Q: The target is pyrrolidone-carboxylate peptidase from bacteria, an enzyme that removes pyroglutamate from the front end of peptides. The binder is an 80-residue helical minibinder.
Target sequence: MRVLVYGFGPYGRFRDNITAKIVKQLPKSDDLKKIVFPVRFNRKQFVQALKRNRPDAVLGLGQSSRQRIEVESSAANRKRAQASHRPKRISTNGPTHRRTTLKIKTGRQAGKSTNAGDYVCNYSMYIMLDHIAREHLRILFAFVHIPHDYDRRKASRFVQRVLRQCRPGAKRSIAS
Starting design: DILAAYRAMSEKAREVFRAYLDLLAAKGGKDVVQDLARLFSKRYPKRTRADADALDALMHEMAERGFDGLTAEELERRAR

Here is the predicted structure of the unmutated complex.
């Protein structure tokens, strides 16, 4: 079972991104692809990542100012490139929301969220979920927001636990 | 727009942002948006979800467009 894990790099004067550090520090594995995306409203970078890597599951990581790690349940069909601007649809023909398809147990470390915002994190979720649905791809998708001030070792352990849930030995269960 | 994000904040969140602007002015223009995030962690660790989302919007705006000469006094005057 191949898993794509992604996070985001710095944007402007926000030099550090906890998700980039977590992704880069994840142990190397043949069935784990790691990407750190630039913070851009760029449809192509997300769709190309799915096309090139052909994963069985995707785990997206974003940073937030919230108090706890939160597992997002849905992405909204809206983007707001600037705080003063009205939100625009990401997909003109798409539904107002797309739900995640990879189940994650939150435990005591994390909560659930129904609002992933309307910036690049939510945008990446919606673009990937929409592409998966429209192309009938057999790819499971989840997204996790991690507080920018969270203990990085604890966050990394949470992410690694989620990745173990994503990889129930699918590569080893293929007998051919 | 920084002003729009500031207006969406509670008074407690606004107080922290104004304190950040005061600290930035005292340091002579060393602008690291990460310092704002750190200040909120220290002064407002139990922030509401609404204030956390407003802070994210503010930091995204500042990180993309930079910070040019806004003082706490000017910001508060414009927000009234």
């Amino acid at each position: 079972m191949r898993v794509l894990v992604y996070g985001f790099g710095p944007y402007g004067r926000f030099r550090d991104n906890i998700t980039a550090k977590i992704v880069k520090q994840l142990p190397k594995s043949d069935d784990l692809k790691k990407i750190v995306f630039p913070v851009r409203f760029n449809r192509k970078q997300f769709v190309q990542a799915l096309k090139r890597n052909r994963p069985d599951a995707v785990l997206g990581l974003g940073q937030s100012s919230r108090q706890r790690i939160e597992v997002e349940s849905s992405a909204a069909n809206r983007k707001r490139a600037q705080a003063s601007h009205r939100p625009k649809r990401i997909s003109t023909n798409g539904p107002t929301h797309r739900r995640t398809t990879l189940k994650i147990k939150t435990g005591r470390q994390a909560g659930k969220s129904t609002n992933a915002g309307d910036y690049v994190c939510n945008y990446s979720m919606y673009i990937m979920l929409d592409h998966i649905a429209r192309e009938h791809l057999r790819i499971l998708f989840a997204f996790v927001h991690i507080p920018h001030d969270y203990d990085r070792r604890k966050a990394s352990r949470f992410v690694q636990r989620v990745l173990r849930q994503c990889r129930p030995g699918a590569k080893r269960s293929i007998a051919s | 727009d920084i002003l729009a994000a500031y207006r969406a904040m509670s008074e407690k969140a606004r107080e922290v942002f104004r304190a950040y602007l005061d600290l930035l002015a005292a340091k002579g223009g060393k602008d690291v948006v990460q310092d704002l995030a750190r200040l909120f962690s220290k002064r407002y660790p139990k922030r509401t979800r609404a204030d956390a989302d407003a802070l994210d919007a503010l930091m995204h705006e500042m990180a993309e467009r930079g910070f040019d000469g806004l003082t706490a006094e000017e910001l508060e005057r414009r927000a009234r």
How does it sit?

A: Every structure and every binding effect described here is a computed prediction, not a measurement. The binder lays helices 3 and 4, and the loop joining them, on the target. From helix 3, Asp31 pairs with the target's Arg13, Val33 and Gln34 cover its Phe14, and Ala37 meets its His148. In the loop, Arg47 reaches the target's Asp149. On helix 4, Arg49 forms a salt bridge with the target's Glu70, Asp53 pairs with its Arg66, and His60 rests on its Tyr11 and Tyr119.

Q: Take a candidate with two mutations, glutamine 34 to lysine on helix 3 and arginine 47 to lysine in the loop. What is at stake?

A: Gln34 packs against the target's Phe14 and hydrogen-bonds to the backbone of its Asp16. Arg47 bonds to the backbone of the target's Ser65 and forms a salt bridge with its Asp149. The candidate comes out behind in the prediction, so the starting design stays the working design. Lys34 gains a salt bridge with Asp16 but gives up Phe14, while Lys47 keeps Ser65 and loses Asp149. A charged lysine probably suits the aromatic Phe14 poorly, though the two mutations can't be separated.

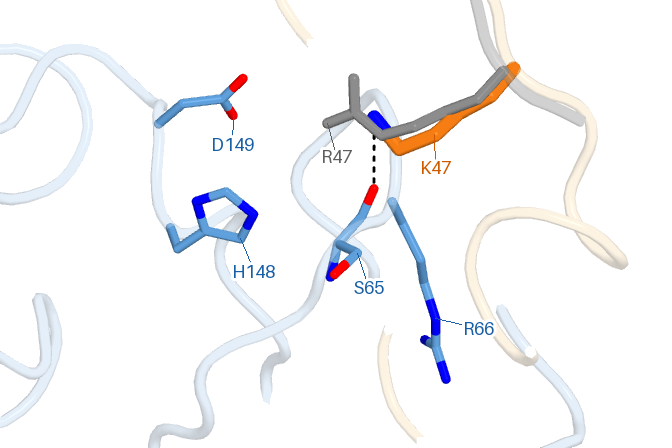
Arginine 47 to lysine near the target's Ser65, Arg66, His148 and Asp149, with the old side chain gray, the new one orange and the target blue. Only one of the repeated predictions is pictured each time, with dashes for its possible hydrogen bonds; only those that persist from model to model count as bonds in the text.

Q: What about alanine 37 to serine, arginine 49 to glutamine and histidine 60 to phenylalanine together?

A: Ala37 touches the target's His148, and His60 packs on Tyr11 and Tyr119. Arg49 does most: besides its salt bridge with Glu70, it bonds to Ser113 and to the backbone of Asn115, despite sitting close to the like-charged Arg66. The candidate is predicted to diminish binding and is dropped. The model gives no reliable placement, so new contacts can't be read. One likely factor is that uncharged Gln49 cannot form the salt bridge with Glu70.

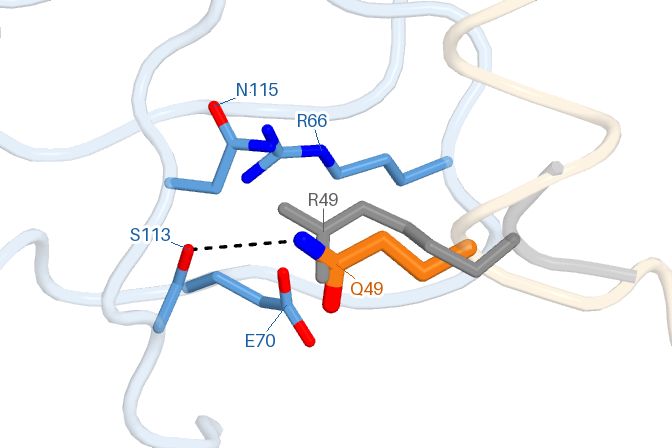
Arginine 49 to glutamine, facing the target's Arg66, Glu70, Ser113 and Asn115.

Q: And glutamine 34 to tyrosine, serine 41 to tyrosine and histidine 60 to phenylalanine?

A: Gln34 and His60 have the roles already described, and Ser41, also on helix 3, hydrogen-bonds to the target's Asp149. Predicted affinity decreases, and the working design is unchanged. Again the modelled pose is too uncertain to show what replaces those contacts. Tyrosine is much larger than serine, so crowding near Asp149 is possible.

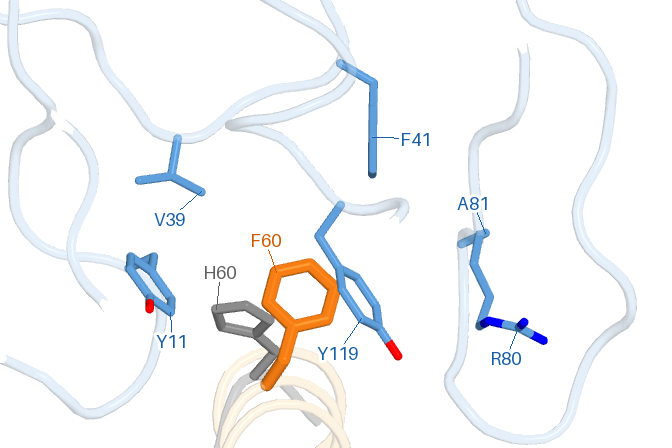
Histidine 60 to phenylalanine, near the target's Tyr11, Val39, Phe41, Arg80, Ala81 and Tyr119.

Q: Consider three helix 4 mutations: arginine 49 to glutamine, glutamate 61 to glutamine and alanine 63 to tyrosine.

A: Here Arg49 holds Glu70, Glu61 hydrogen-bonds to the backbone of the target's Ala83, and Ala63 packs on its Tyr11. This candidate also comes out behind in the prediction and is set aside. Tyr63 extends its packing to Gly12, and Gln61 packs on Ala83 without the hydrogen bond. Gln49, however, only grazes Glu70. The lost charge pairing probably outweighs the added aromatic surface.

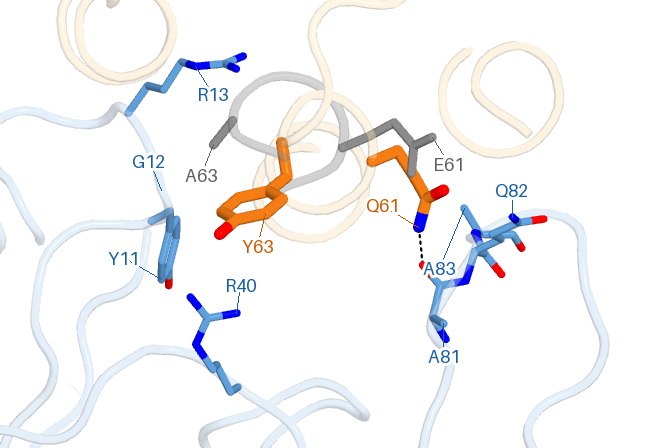
Alanine 63 to tyrosine and glutamate 61 to glutamine, near the target's Tyr11, Gly12, Arg13, Arg40, Ala81, Gln82 and Ala83.

Q: What do aspartate 1 to glutamate, at the front end, and arginine 65 to tyrosine, late in helix 4, do?

A: Asp1 makes only marginal contact with the target's Ala83 and Ser84, while Arg65 hydrogen-bonds to and packs on its Gln82. Predicted affinity is essentially unchanged, and the mutations are not kept. Glu1 now packs on Ser84, and Tyr65 preserves both contacts with Gln82. So little changes at the interface that a level result is unsurprising.

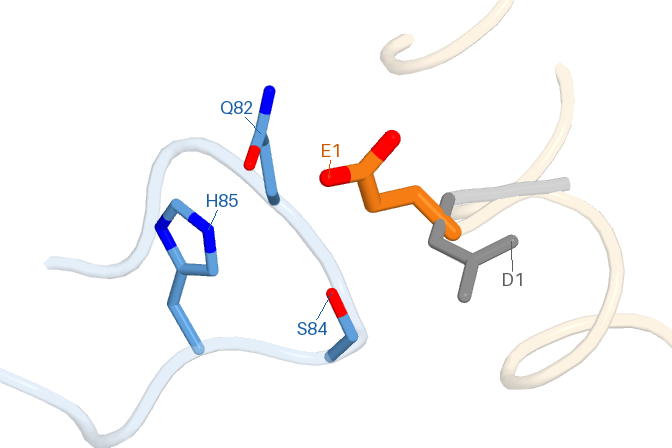
Aspartate 1 to glutamate, near the target's Gln82, Ser84 and His85.

Q: Now aspartate 1 to serine with alanine 37 to methionine?

A: Asp1 is still marginal, and Ala37 offers the target's His148 only a small methyl group. This candidate is predicted to boost binding, and it becomes the working design. Ser1 contacts the target as faintly as Asp1 did, whereas Met37 packs on both His148 and Phe14. The longer hydrophobic side chain is the likelier source of the gain, although neither mutation is tested alone.

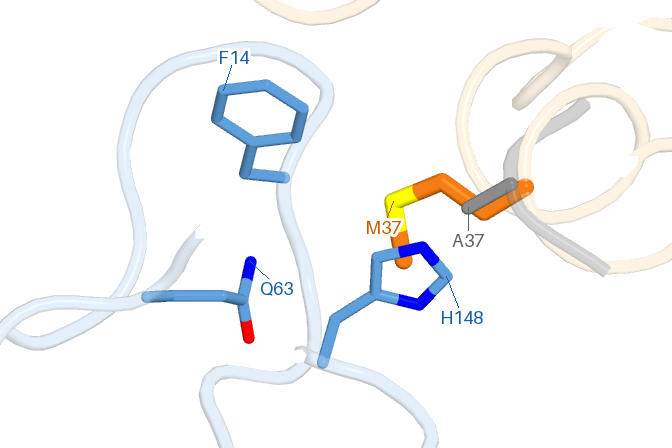
Alanine 37 to methionine, near the target's Phe14, Gln63 and His148.

Q: From there, try aspartate 31 to serine, arginine 47 to methionine and glutamate 64 to aspartate.

A: Asp31 now only brushes the target's Arg13. Arg47 still holds the Ser65 backbone and Asp149, and Glu64 on helix 4 bonds to and packs on Tyr11. The candidate falls far behind in the prediction and is rejected, with no dependable pose to inspect. Uncharged Met47 can neither pair with Asp149 nor replace arginine's hydrogen bond, which may explain part of the drop.

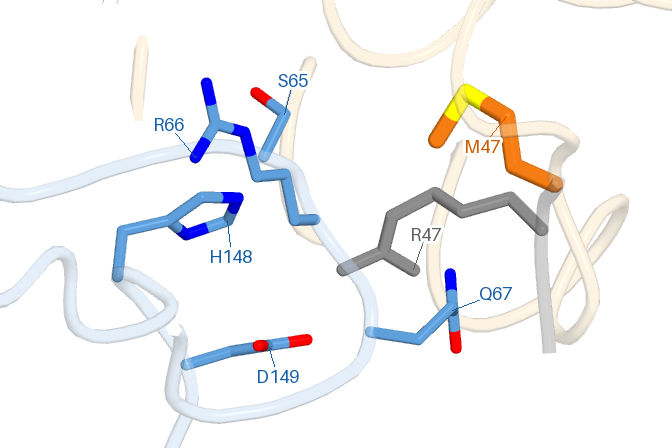
Arginine 47 to methionine, near the target's Ser65, Arg66, Gln67, His148 and Asp149.

Q: What if lysine 46 becomes phenylalanine, arginine 47 histidine and arginine 49 glutamate?

A: Lys46 hardly reaches the target's Gln67, so the weight falls on Arg47, with Asp149, and Arg49, with Glu70. Predicted affinity decreases sharply, and the working design stands. The new arrangement is not reliably modelled. Glu49 would bring a negative charge to the target's negative Glu70, so repulsion is a reasonable suspect.

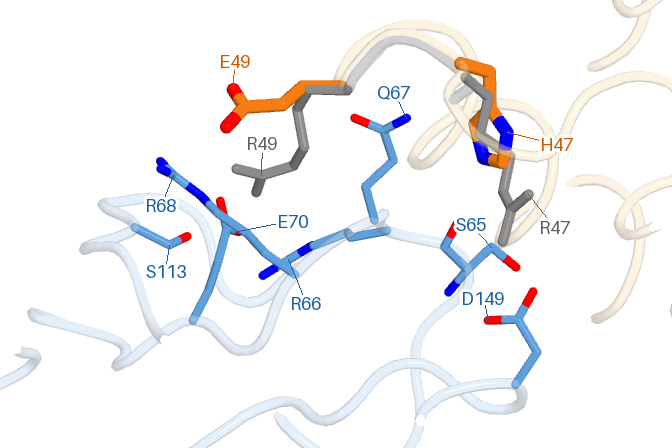
Arginine 47 to histidine and arginine 49 to glutamate, laid onto the earlier pose near the target's Ser65, Arg66, Gln67, Arg68, Glu70, Ser113 and Asp149.

Q: Next, valine 33 to phenylalanine, arginine 49 to tryptophan and glycine 66 to arginine?

A: Val33 packs on the target's Phe14, Arg49 pairs with Glu70, and Gly66, in the loop after helix 4, has no lasting contact. The candidate is predicted to diminish binding greatly and goes no further. Its pose is too uncertain to assign new contacts. Tryptophan has no charge to offer Glu70, a plausible contributor among three changes.

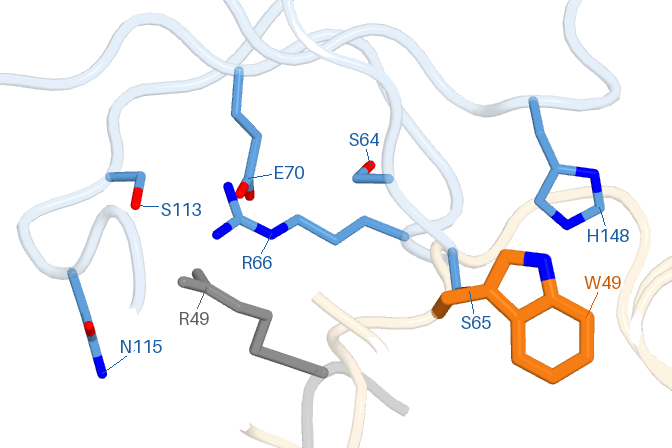
Arginine 49 to tryptophan, laid onto the earlier pose near the target's Ser64, Ser65, Arg66, Glu70, Ser113, Asn115 and His148.

Q: How about two positions that don't steadily touch the target, alanine 4 to histidine on helix 1 and aspartate 68 to glutamate in the final loop?

A: Predicted affinity increases, and both mutations enter the working design. His4 still touches nothing on the target, but Glu68 forms a salt bridge with its Arg13. Glutamate carries the same charge as aspartate on a longer side chain, which may let it reach. The contacts favor Glu68 as the cause without proving it.

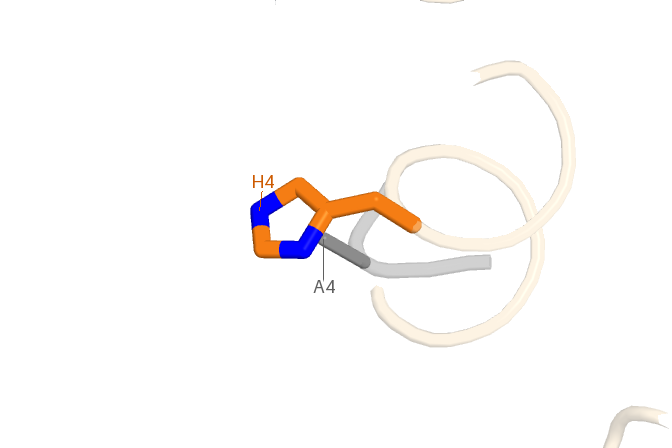
Alanine 4 to histidine, with no target residue close enough to be drawn.

Q: Try arginine 47 to lysine again, now with histidine 60 to glutamine and glutamate 64 to isoleucine.

A: Arg47 bonds to the Ser65 backbone and pairs with Asp149, while its own backbone bonds to the target's Gln67. His60 packs on Tyr11 and Tyr119, and Glu64 hydrogen-bonds to Tyr119. The trio comes out ahead in the prediction and becomes the working design. Lys47 loses Asp149 but keeps its other bonds and packs on Ser65. Gln60 still covers both tyrosines, and Ile64 packs on Tyr119, a sensible match of hydrophobic with aromatic. Elsewhere, Gln34 gains bonds to the backbones of Arg13 and Arg15, and Asp53 pairs with Arg66, but Glu61 loses Ala83. The credit is shared.

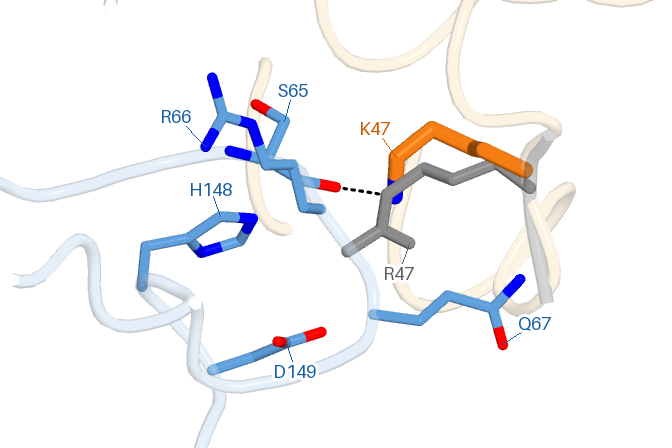
Arginine 47 to lysine, near the target's Ser65, Arg66, Gln67, His148 and Asp149.

Q: Can helix 3 take valine 33 to isoleucine and arginine 38 to methionine?

A: Val33 packs on the target's Arg13 and Phe14, and Arg38 has no steady contact. The pair is predicted to diminish binding, so neither is adopted. Ile33 keeps Phe14 but loses Arg13, and Met38 finds nothing. Nearby, Gln34 loses its bonds to the backbones of Arg13 and Arg15, and Leu36 leaves Phe14. The extra bulk of isoleucine may disturb this tight patch.

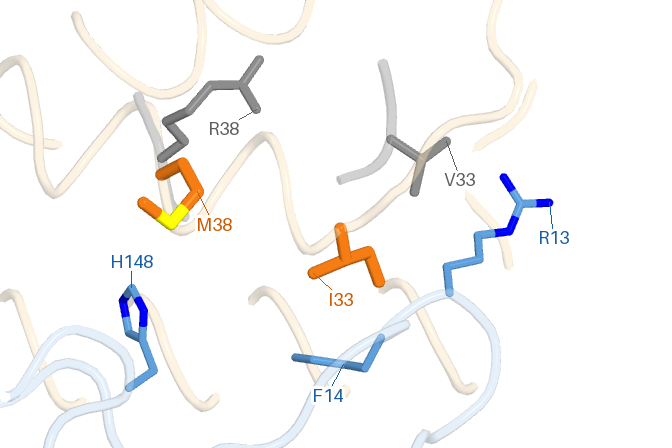
Valine 33 to isoleucine and arginine 38 to methionine, with the old binder laid onto the new pose near the target's Arg13, Phe14 and His148.

Q: What about methionine 37 to valine with glutamine 60 to leucine?

A: Met37 packs on the target's His148, and Gln60 on Tyr11 and Tyr119. Predicted affinity drops by a large margin, and the working design holds. No trustworthy pose shows the new contacts. Valine is shorter than methionine and may cover His148 less well, but Leu60 could equally be to blame.

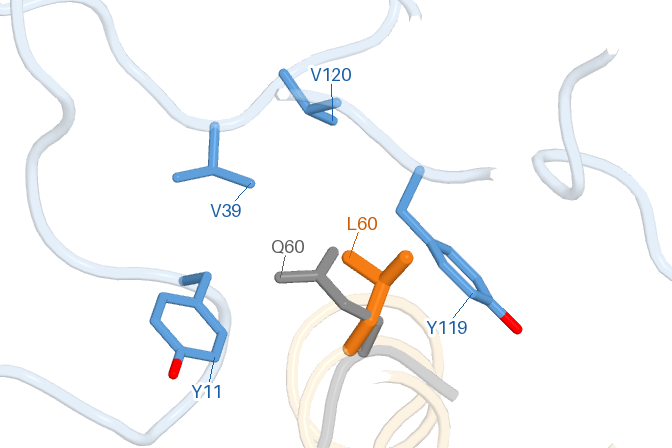
Glutamine 60 to leucine, laid onto the earlier pose near the target's Tyr11, Val39, Tyr119 and Val120.

Q: And valine 33 to isoleucine with aspartate 22 to alanine, on helix 2?

A: Asp22 is away from the target, while Val33 covers Arg13 and Phe14. The candidate comes out behind in the prediction and is discarded. Ile33 retains both contacts, and Arg65 even gains bonds to the backbones of Ala83 and Ser84. Against that, Gln34 loses the Arg13 backbone, and Leu36 and Met62 lose Phe14. Thinner cover on that aromatic ring may matter, but the mixed contacts don't settle it.

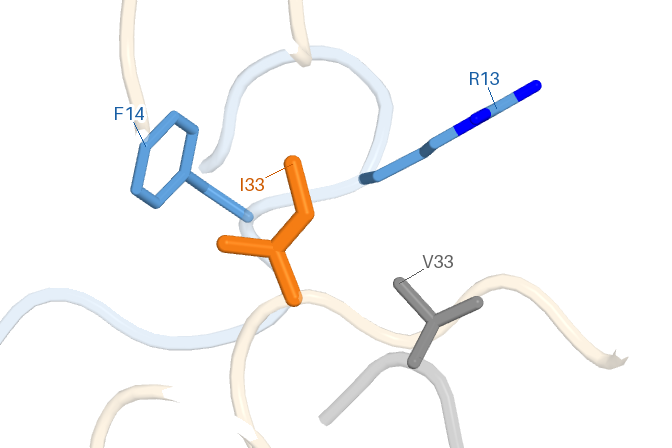
Valine 33 to isoleucine, with the old binder laid onto the new pose near the target's Arg13 and Phe14.

Q: Suppose valine 33 to isoleucine and arginine 38 to methionine are joined by arginine 65 to glutamate?

A: Arg65 hydrogen-bonds to the backbone of the target's Gln82 and packs on Ala83; Val33 and Arg38 are as before. Predicted affinity decreases, and nothing is carried forward. Glu65 and Ile33 have no steady contact, Met38 only skims His148, and Gln34 loses the Arg13 backbone. Losing contacts at both ends of the interface is a likely cause.

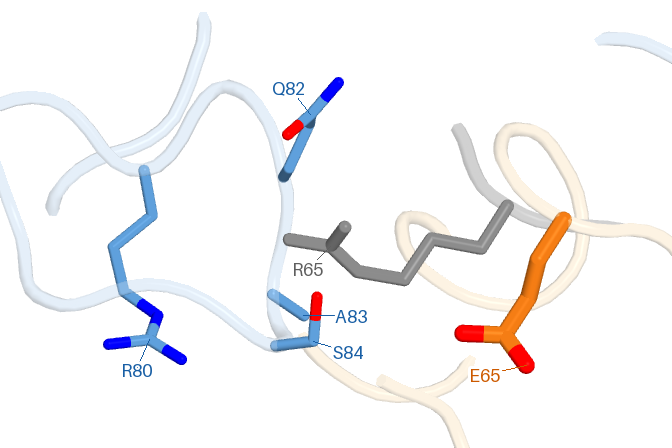
Arginine 65 to glutamate, near the target's Arg80, Gln82, Ala83 and Ser84.

Q: On helix 4, what of arginine 49 to glutamine, alanine 52 to glycine and aspartate 53 to serine?

A: Arg49 pairs with Glu70 and bonds to Ser113, Ala52 packs on Ser65 and Arg66, and Asp53 pairs with Arg66. The candidate is predicted to weaken binding severely and is refused. The model can't place it with confidence. Glutamine and serine are both uncharged, so neither salt bridge can survive, which probably hurts.

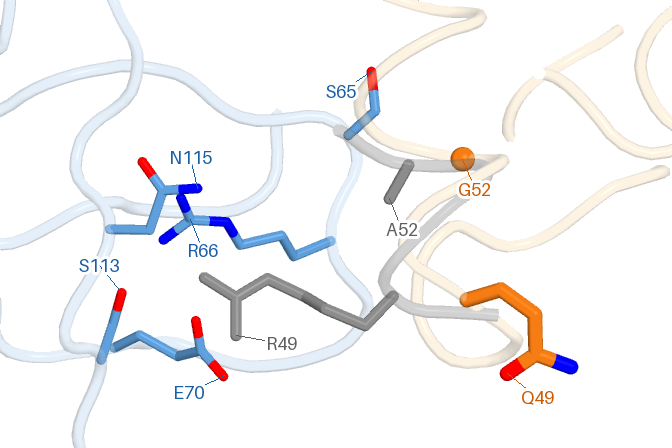
Arginine 49 to glutamine and alanine 52 to glycine, laid onto the earlier pose near the target's Ser65, Arg66, Glu70, Ser113 and Asn115.

Q: Then proline 45 to glutamine, alanine 52 to valine and glutamine 60 to glycine?

A: Pro45, in the loop, scarcely meets the target's Gln67. Ala52 packs on Ser65 and Arg66, and Gln60 on the two tyrosines. This one lands far behind in the prediction, leaving the working design in place, and its contacts are unresolved. Glycine has no side chain to lay on Tyr11 and Tyr119, a probable loss, though Val52 may also crowd its site.

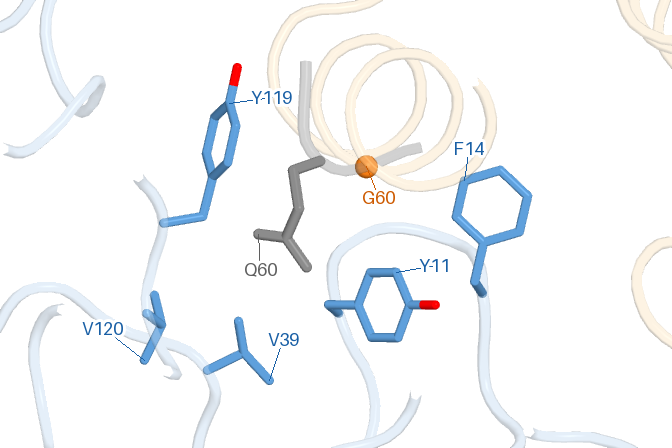
Glutamine 60 to glycine, laid onto the earlier pose near the target's Tyr11, Phe14, Val39, Tyr119 and Val120.

Q: And lysine 47 to tyrosine with arginine 49 to histidine?

A: Lys47 bonds to the Ser65 backbone and packs on Ser65, and Arg49 pairs with Glu70 and bonds to Ser113. Predicted affinity falls steeply, and the working design remains. No clear pose emerges. Histidine is shorter than arginine and often uncharged, so it is probably a poorer partner for Glu70.

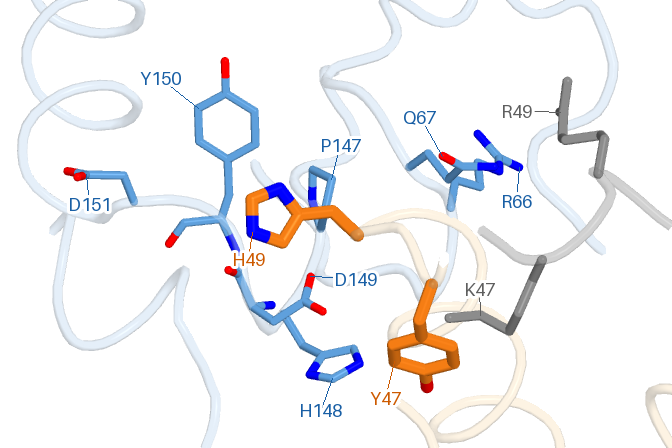
Arginine 49 to histidine and lysine 47 to tyrosine, laid onto the earlier pose near the target's Arg66, Gln67, Pro147, His148, Asp149, Tyr150 and Asp151.

Q: Which design is best overall?

A: The one formed when lysine 47, glutamine 60 and isoleucine 64 joined serine 1, histidine 4, methionine 37 and glutamate 68. It is predicted to bind far better than the starting design, with a confidently modelled interface. The Glu68 salt bridge is not among its steady contacts, so that explanation stays tentative.
Final design: SILHAYRAMSEKAREVFRAYLDLLAAKGGKDVVQDLMRLFSKRYPKKTRADADALDALMQEMAIRGFEGLTAEELERRAR

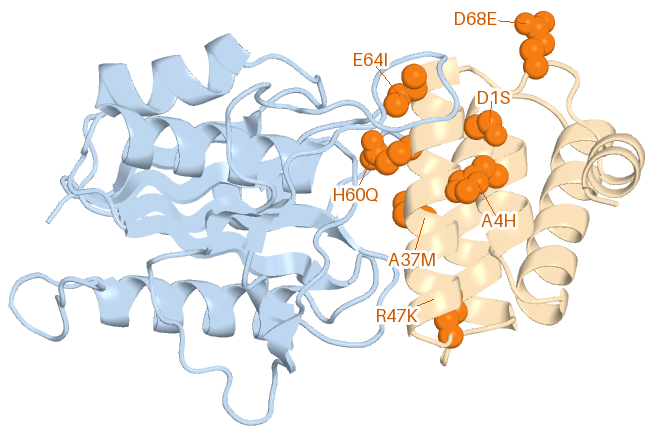
The whole final complex, with the target pale blue, the binder pale orange and the side chains that differ from the start as orange spheres.

Q: What does this target want from a binder?

A: The predictions favor a hydrophobic patch over the target's Phe14, built from Val33, Leu36, Met59 and Met62, with Gln34 bonding to nearby backbone. Valine looks best left at 33, since isoleucine falls behind in three different combinations. At 37, a long hydrophobic side chain such as methionine suits His148 and Phe14.

Position 49 favors arginine, which answers Glu70 and Ser113: glutamine, glutamate, tryptophan and histidine all appear only in losing candidates, though always with other mutations. Asp53 complements Arg66, and Asp56 bonds to Ser65. At 47, arginine or lysine can hold the Ser65 backbone; methionine, histidine and tyrosine fare badly in company. Small Ala52 fits against Ser65 and Arg66.

Near Tyr11 and Tyr119, position 60 accepts histidine or glutamine, while phenylalanine, leucine and glycine occur only in losing combinations. Isoleucine at 64 adds packing on Tyr119. At 65, arginine or tyrosine can reach Gln82, but glutamate loses contact. Above all, avoid removing the positive charge facing Glu70, or disturbing the packing around Phe14.